# A nanobody against the UPF0102 protein ENV22_06560

The starting design was a nanobody set against the bacterial UPF0102 protein ENV22_06560. All structures and binding changes described here came from computation, and none was observed experimentally.

Target sequence: MKWLSLLGSWLGKSRPQPLSTYERGRRAEREAALFLRRRGYRIIAQNVRTKLGEIDLVALKGDLVVFVEVKARSSDEFGTPVEGLLPRQQKRIRNAAELFLAKRGWSERDRRFDLVAVDLDEMGRVKRIEHIPDAF

Starting nanobody, numbered sequentially rather than by an antibody scheme: QVQLVESGGGLVQPGGSLRLSCAASGSTSSIRIMGWYRQAPGEQRESVASMTSRGRTYYADSVKGRFTISRDNAKNTVALQMNSLKPEDTAVYYCHALLYRGGKMYLYWGQGTQVTVSS

The binder's CDR3 lay along the target loop running from Phe78 to Leu86, where Met105 and Leu107 made backbone hydrogen bonds to the target's Val82 and Gly79. Framework residues Tyr37 and Gln44 bonded to the backbone of a target strand at His131 and Ile129. CDR1 and CDR2 met the target's C-terminal tail, Pro133 to Phe136.

Each step applied one or more mutations to the template, the best design up to that point, and was judged against it.

## The CDR3 loop and its neighbours

Step 1 combined Y106S and Y108S in CDR3, replacing tyrosines that rested on the target's Pro81 and Gly79. The result was a large predicted loss, and the variant could not be placed reliably on the target. Aromatic rings stack well on proline and exposed backbone, and serines probably covered too little of this loop.

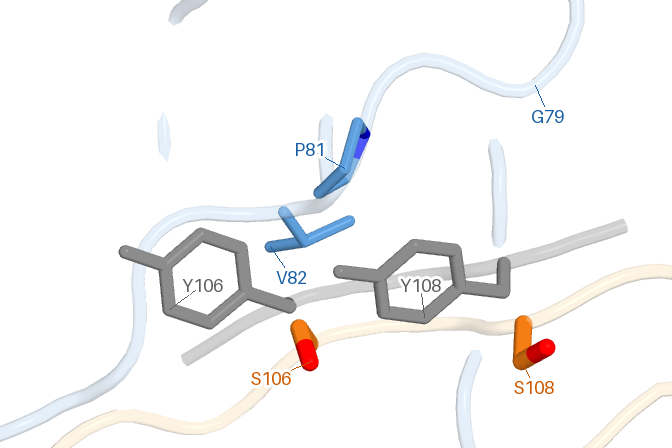
Y106S and Y108S beside the target's Gly79, Pro81 and Val82, with old side chains gray, new ones orange and target residues blue. Each close-up shows one of several predicted models, with close polar atoms joined by dashes; a bond that most other predictions lack is treated as absent in the text.

Step 2 paired Y58D with M105F. Tyr58 in CDR2 had leaned on the target's Pro133, while Met105 nestled against the target's Val82, Leu85 and Leu115. The variant ranked far worse, with no dependable binding arrangement. A carboxylate is a poor partner for proline, and a rigid ring may have fitted less easily than methionine, but the effects could not be separated.

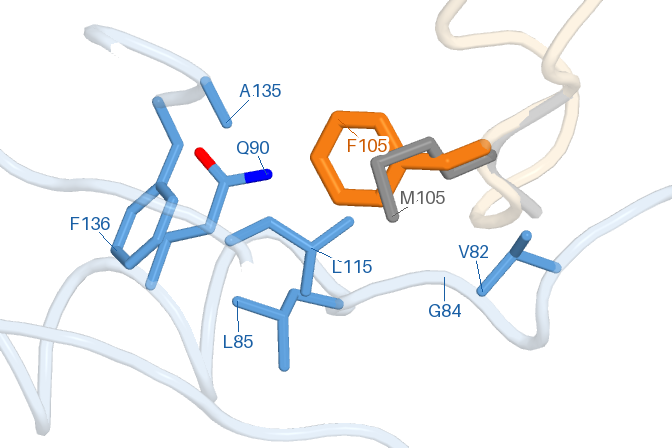
M105F among the target's Val82, Leu85, Leu115 and neighbouring residues.

Step 3 made R32K in CDR1, where arginine had hydrogen-bonded to the backbone of the target's Ala135 and touched both that residue and Phe136. Predicted affinity was essentially unchanged. Lysine kept the charge but held no lasting contact, suggesting that the arginine's particular interactions added little.

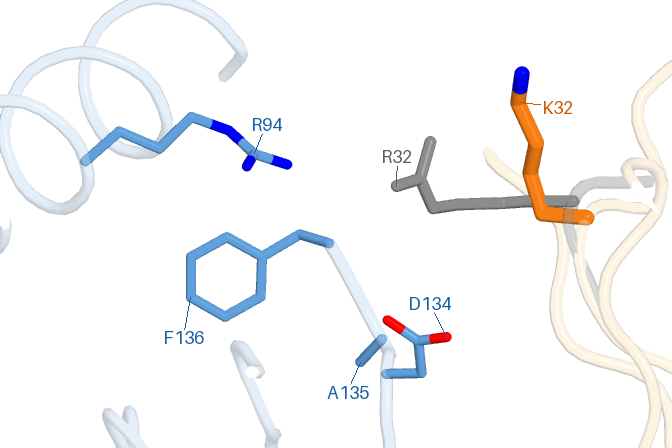
R32K near the target's Arg94, Asp134, Ala135 and Phe136.

Step 4 brought together Y58N, K104G and M105R. These replaced the ring on the target's Pro133, a lysine salt-bridged to its Glu83, and the methionine against its Val82, Leu85 and Leu115. Predicted affinity was far lower, and the modelled placement was uncertain. Losing an ion pair while pushing a charge into a hydrophobic patch could both have been costly.

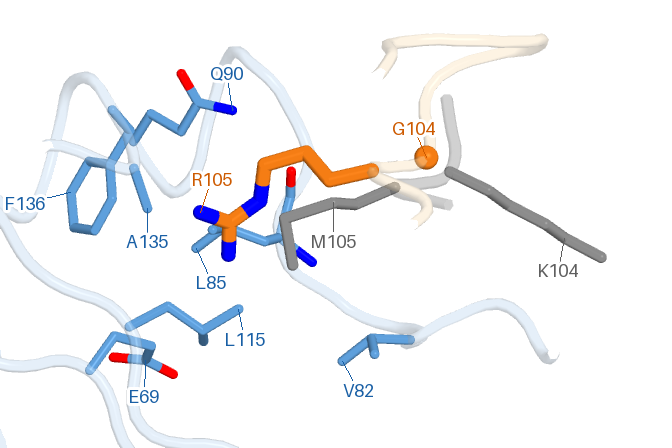
M105R and K104G, overlaid on the template's pose, near the target's Val82, Leu85 and Leu115.

Step 5 introduced G103D and Y106R in CDR3, at a glycine that grazed the target's Leu86 and the tyrosine on its Pro81. This variant was expected to be a weaker binder. Asp103 lay against Leu86 and Arg106 still reached Pro81, but the binder's Tyr100 lost its hydrogen bond to the target's Ala135. Both new charges faced nonpolar partners, which probably offered little compensation for displacing water.

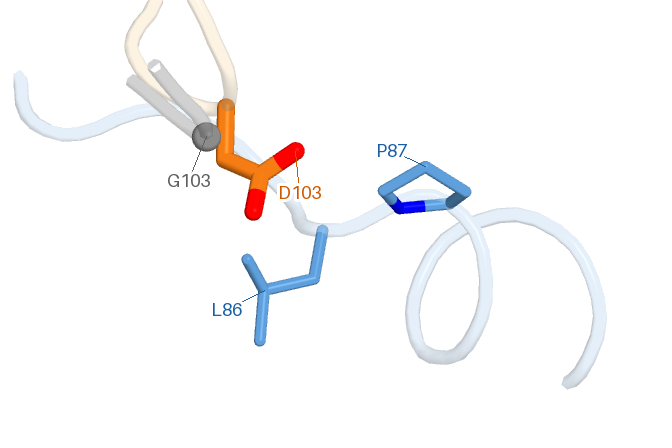
G103D beside the target's Leu86 and Pro87.

## Around the target's C-terminal tail

Step 6 joined I33F, H96N and G103Y. Ile33 in CDR1 had skimmed the target from Ile132 to Ala135, while in CDR3 His96 pressed on the target's Ile132 and Gly103 brushed its Leu86. A large predicted loss followed, leaving no trustworthy model of the complex. Two added rings may have crowded the interface, and asparagine may have covered Ile132 less well.

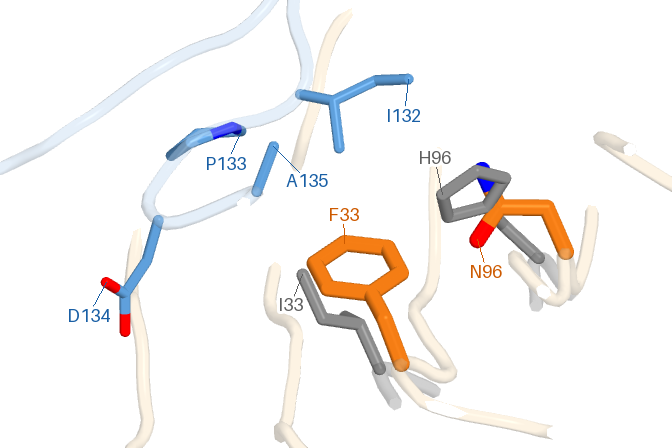
I33F and H96N along the target's Ile132, Pro133, Asp134 and Ala135.

Step 7 made Y58W alone, enlarging the ring that sat on the target's Pro133. The variant ranked worse, and its position on the target was unresolved. Since tryptophan is also aromatic, the site seemed to depend on tyrosine's particular size and shape.

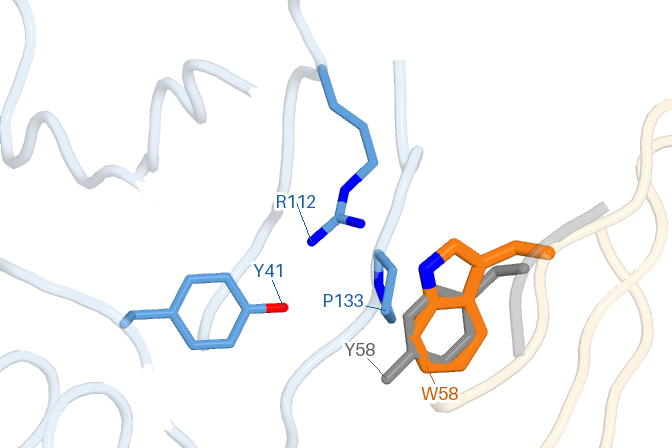
Y58W near the target's Tyr41, Arg112 and Pro133.

Step 8 combined R32Y, Y100D and Y106S. Arg32 had contacted the target's Ala135 and Phe136, Tyr100 in CDR3 had hydrogen-bonded to its Gln90 and Ala135 backbone, and Tyr106 had covered its Pro81. The variant was expected to be a much weaker binder and found no convincing fit. As in step 1, removing the ring from Pro81 was a possible cause, though not an isolated one.

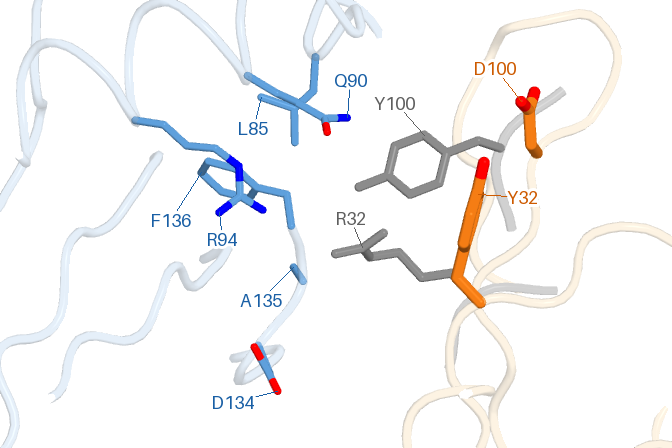
R32Y and Y100D, overlaid on the template's pose, near the target's Gln90, Arg94, Ala135 and Phe136.

Step 9 coupled Y100T with K104Y, replacing the tyrosine that spanned the target's Gln90 and Ala135 and the lysine paired with its Glu83. Predicted affinity was lower, and no arrangement of the complex could be trusted. Tyrosine cannot form a salt bridge, so the loss of that pairing may have contributed.

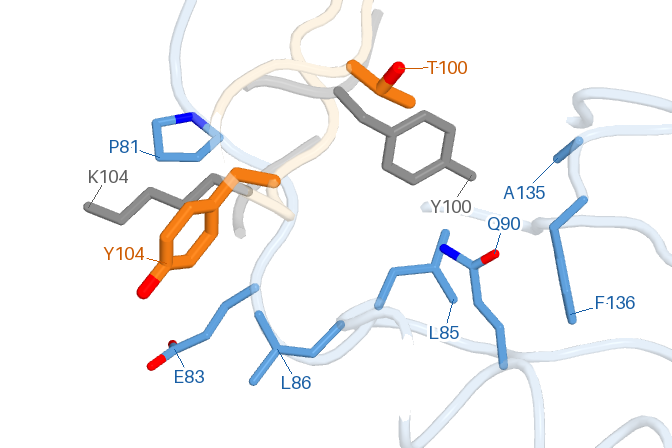
K104Y and Y100T near the target's Glu83, Leu85, Gln90 and Ala135.

Step 10 made R56Y in CDR2, where arginine had formed a salt bridge with the target's Asp134. This single mutation brought a large predicted loss and left the binding mode in doubt. The likeliest reading was that Asp134 needed a long, positively charged partner.

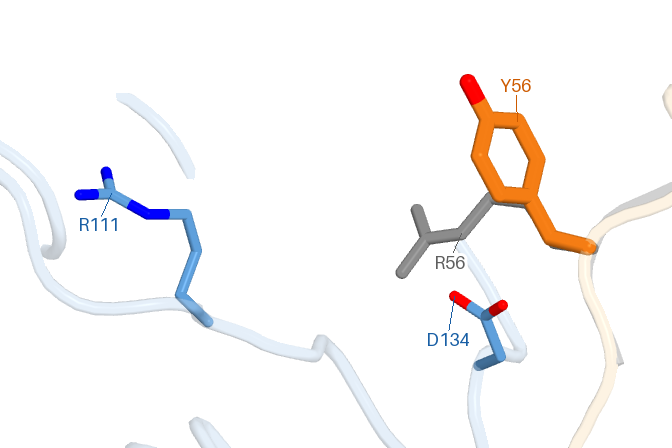
R56Y, overlaid on the template's pose, beside the target's Arg111 and Asp134.

Step 11 made Y100D by itself, removing the tyrosine that bonded to the target's Gln90 and Ala135. The variant ranked about level with the template. Asp100 only grazed Gln90, and the binder's Met105 slipped off the target's Leu115. Tyr100 therefore seemed dispensable, and the loss in step 8 probably arose from the other mutations or their combination.

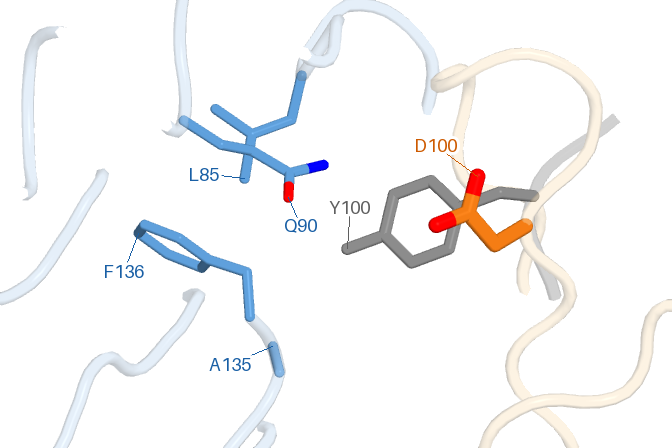
Y100D near the target's Leu85, Gln90, Ala135 and Phe136.

## CDR2 and the tip of CDR3

Step 12 combined T52N and R54G in CDR2 with M105A. Thr52 had rested on the target's Asp134, Arg54 had no lasting partner, and Met105 had lain against the target's Val82, Leu85 and Leu115. There was a predicted gain, and the variant became the template with all three mutations.

Asn52 hydrogen-bonded to Asp134, Gly54 remained out of contact, and Ala105 gave up methionine's packing but kept the backbone bond to Val82. The binder's Tyr100 settled on Leu85 and lost its bond to the target's Gln90, while the binder's Leu98 left the target's Ile132. The new polar contact or relief of crowding may have helped, but no mutation could be credited alone.

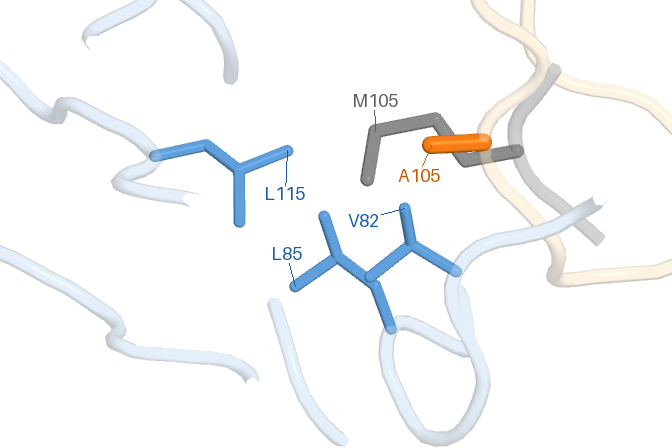
M105A facing the target's Val82, Leu85 and Leu115.

Step 13 paired R56I with G103Y. Besides its salt bridge to the target's Asp134, Arg56 now bonded to the backbone of the target's Arg111, and Gly103 lightly met the target's Leu85 and Leu86. The variant ranked far worse and lacked a credible placement. Isoleucine could make neither polar interaction, in keeping with step 10, although the added tyrosine may also have interfered.

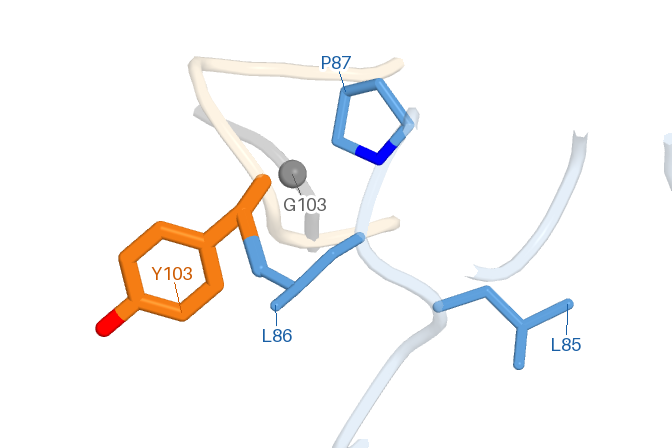
G103Y beside the target's Leu85, Leu86 and Pro87.

Step 14 introduced Y58R and A105F. Tyr58 had lain against the target's Arg112 and Pro133, and Ala105 had offered only its backbone bond to the target's Val82. Predicted affinity was lower. Phe105 kept that bond and reached the target's Leu85 and Leu115, while Arg58 retained tyrosine's neighbours but put a positive charge beside Arg112. Other contacts shifted, and the binder's Asn52 lost its bond to the target's Asp134. Repulsion and rearrangement may have outweighed the added packing.

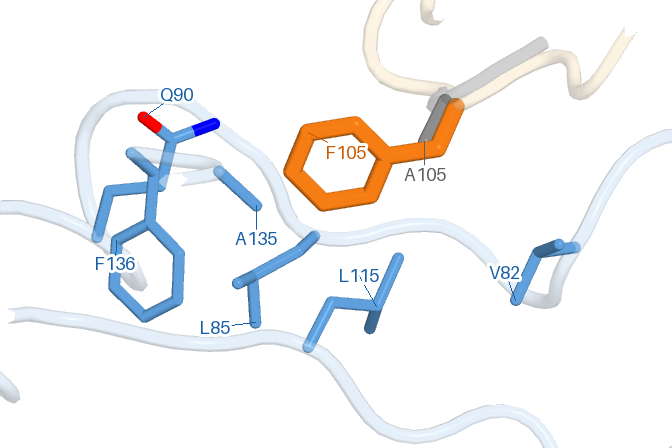
A105F among the target's Val82, Leu85, Leu115 and neighbouring residues.

## CDR1 and the flanks of CDR3

Step 15 joined R32Y with L98I and R101V in CDR3. Arg32 had contacted the target's Ala135 and Phe136 while sitting near the like charge of its Arg94. Leu98 had touched Ala135, and Arg101 had no regular partner. The variant was expected to be a far weaker binder, with no reliable structure for the complex. Any relief of repulsion was apparently insufficient, perhaps because the ring or the β-branched residues disturbed the loops.

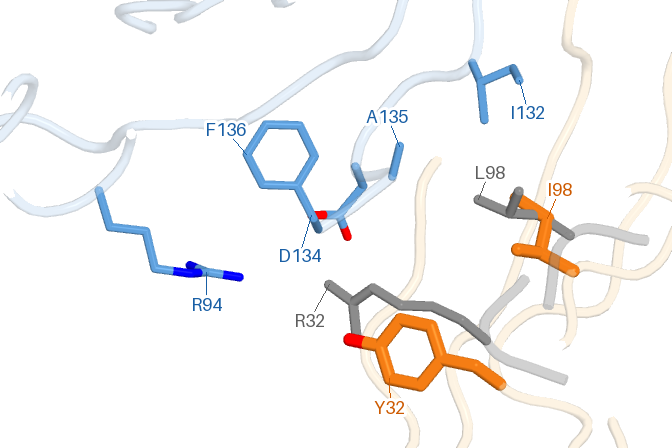
R32Y and L98I near the target's Arg94, Ile132, Ala135 and Phe136.

Step 16 combined I33V and L107S. Ile33 had pressed on the target's Ala135, and Leu107 had lain against its Val82 and Ile132 while bonding through the backbone to its Gly79. Predicted affinity was higher, so both mutations passed into the template.

Val33 only skimmed the target's tail. Ser107 kept the Gly79 bond and added one to the target's Glu130. Elsewhere, the binder's Arg32 gained bonds to the backbone of the target's Asp134 and Phe136, and its Tyr37 settled on the target's His131, while its Lys104 came off the target's Pro81. Smaller side chains may have allowed closer seating, though their separate contributions were unknown.

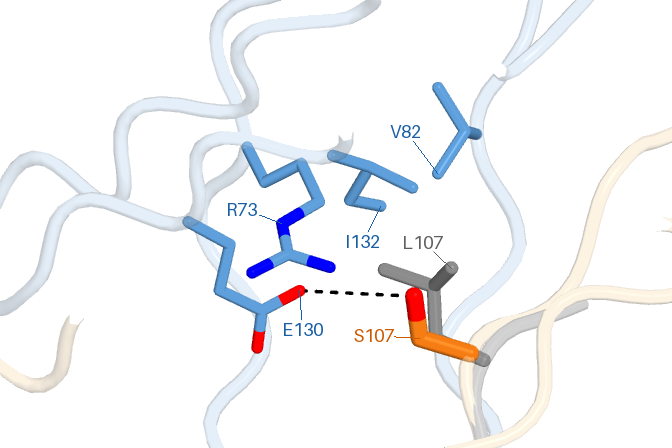
L107S near the target's Arg73, Val82, Glu130 and Ile132.

## The body of CDR2

Step 17 made S50R, at a serine that just reached the target's Pro133. It produced a large predicted loss, and the nanobody could no longer be positioned with confidence. There was probably too little room beside the proline for a long, charged side chain.

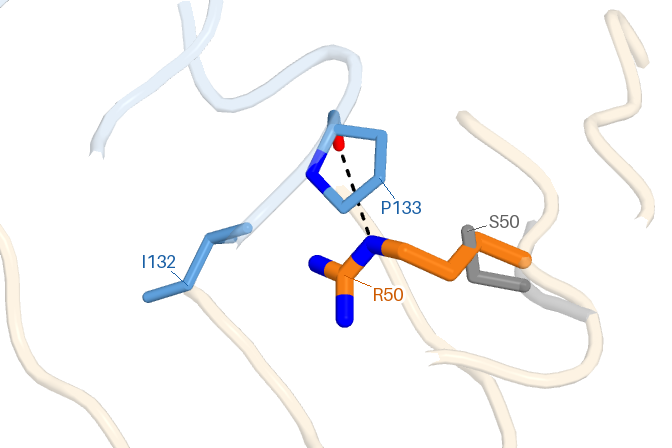
S50R beside the target's Ile132 and Pro133.

Step 18 made T57I, at a threonine with no persistent target contact. The variant ranked better and became the template. Ile57 also stayed clear of the target, and the binder's Tyr37 lost its packing on the target's His131. The contacts did not explain the gain.

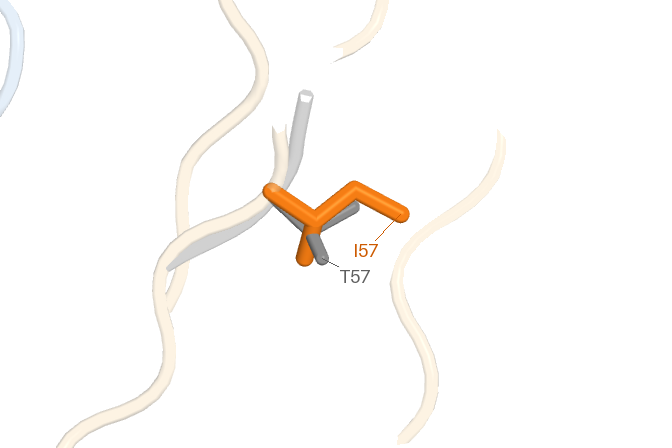
T57I, with no target residue close enough to be drawn.

## The assembled interface

The best design overall came from step 18 and carried I33V, T52N, R54G, T57I, M105A and L107S. It ranked far better than the starting design, and its interface was modelled with confidence. The hydrogen bonds seen earlier for Asn52 and Ser107 were not among its steady contacts, which left their importance uncertain.

Final nanobody: QVQLVESGGGLVQPGGSLRLSCAASGSTSSIRVMGWYRQAPGEQRESVASMNSGGRIYYADSVKGRFTISRDNAKNTVALQMNSLKPEDTAVYYCHALLYRGGKAYSYWGQGTQVTVSS

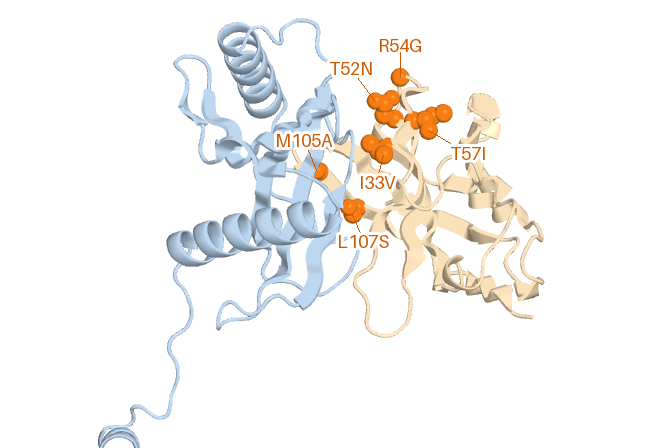
The whole final complex, with the target pale blue, the binder pale orange and side chains that differ from the start as orange spheres.

## What this target asked of a binder

The predictions most clearly favored arginine at binder position 56, paired with the target's Asp134, and tyrosine at 58, against its Arg112 and Pro133. With less direct support, they favored tyrosines at 106 and 108 along the target's Gly79–Pro81 stretch, lysine at 104 opposite its Glu83, and His96 and Leu98 over its Ile132. The final model also held a backbone bond from binder position 105 to the target's Val82, framework bonds to the target's strand, and salt bridges from the binder's Glu46 and Asp61 to the target's Arg39 and Lys61.

Compact residues at binder positions 33, 105 and 107 belonged to variants with predicted gains, though always alongside another mutation. Isoleucine at 57 was favored for reasons unknown. Position 32 tolerated lysine and position 100 tolerated aspartate.

The predictions argued against removing the charge at 56, putting a long charged residue at 50, or enlarging the ring at 58. More tentatively, they disfavored replacing Gly103, placing tyrosine at 32, and setting charges against the target's nonpolar loop residues or a positive charge beside its Arg112.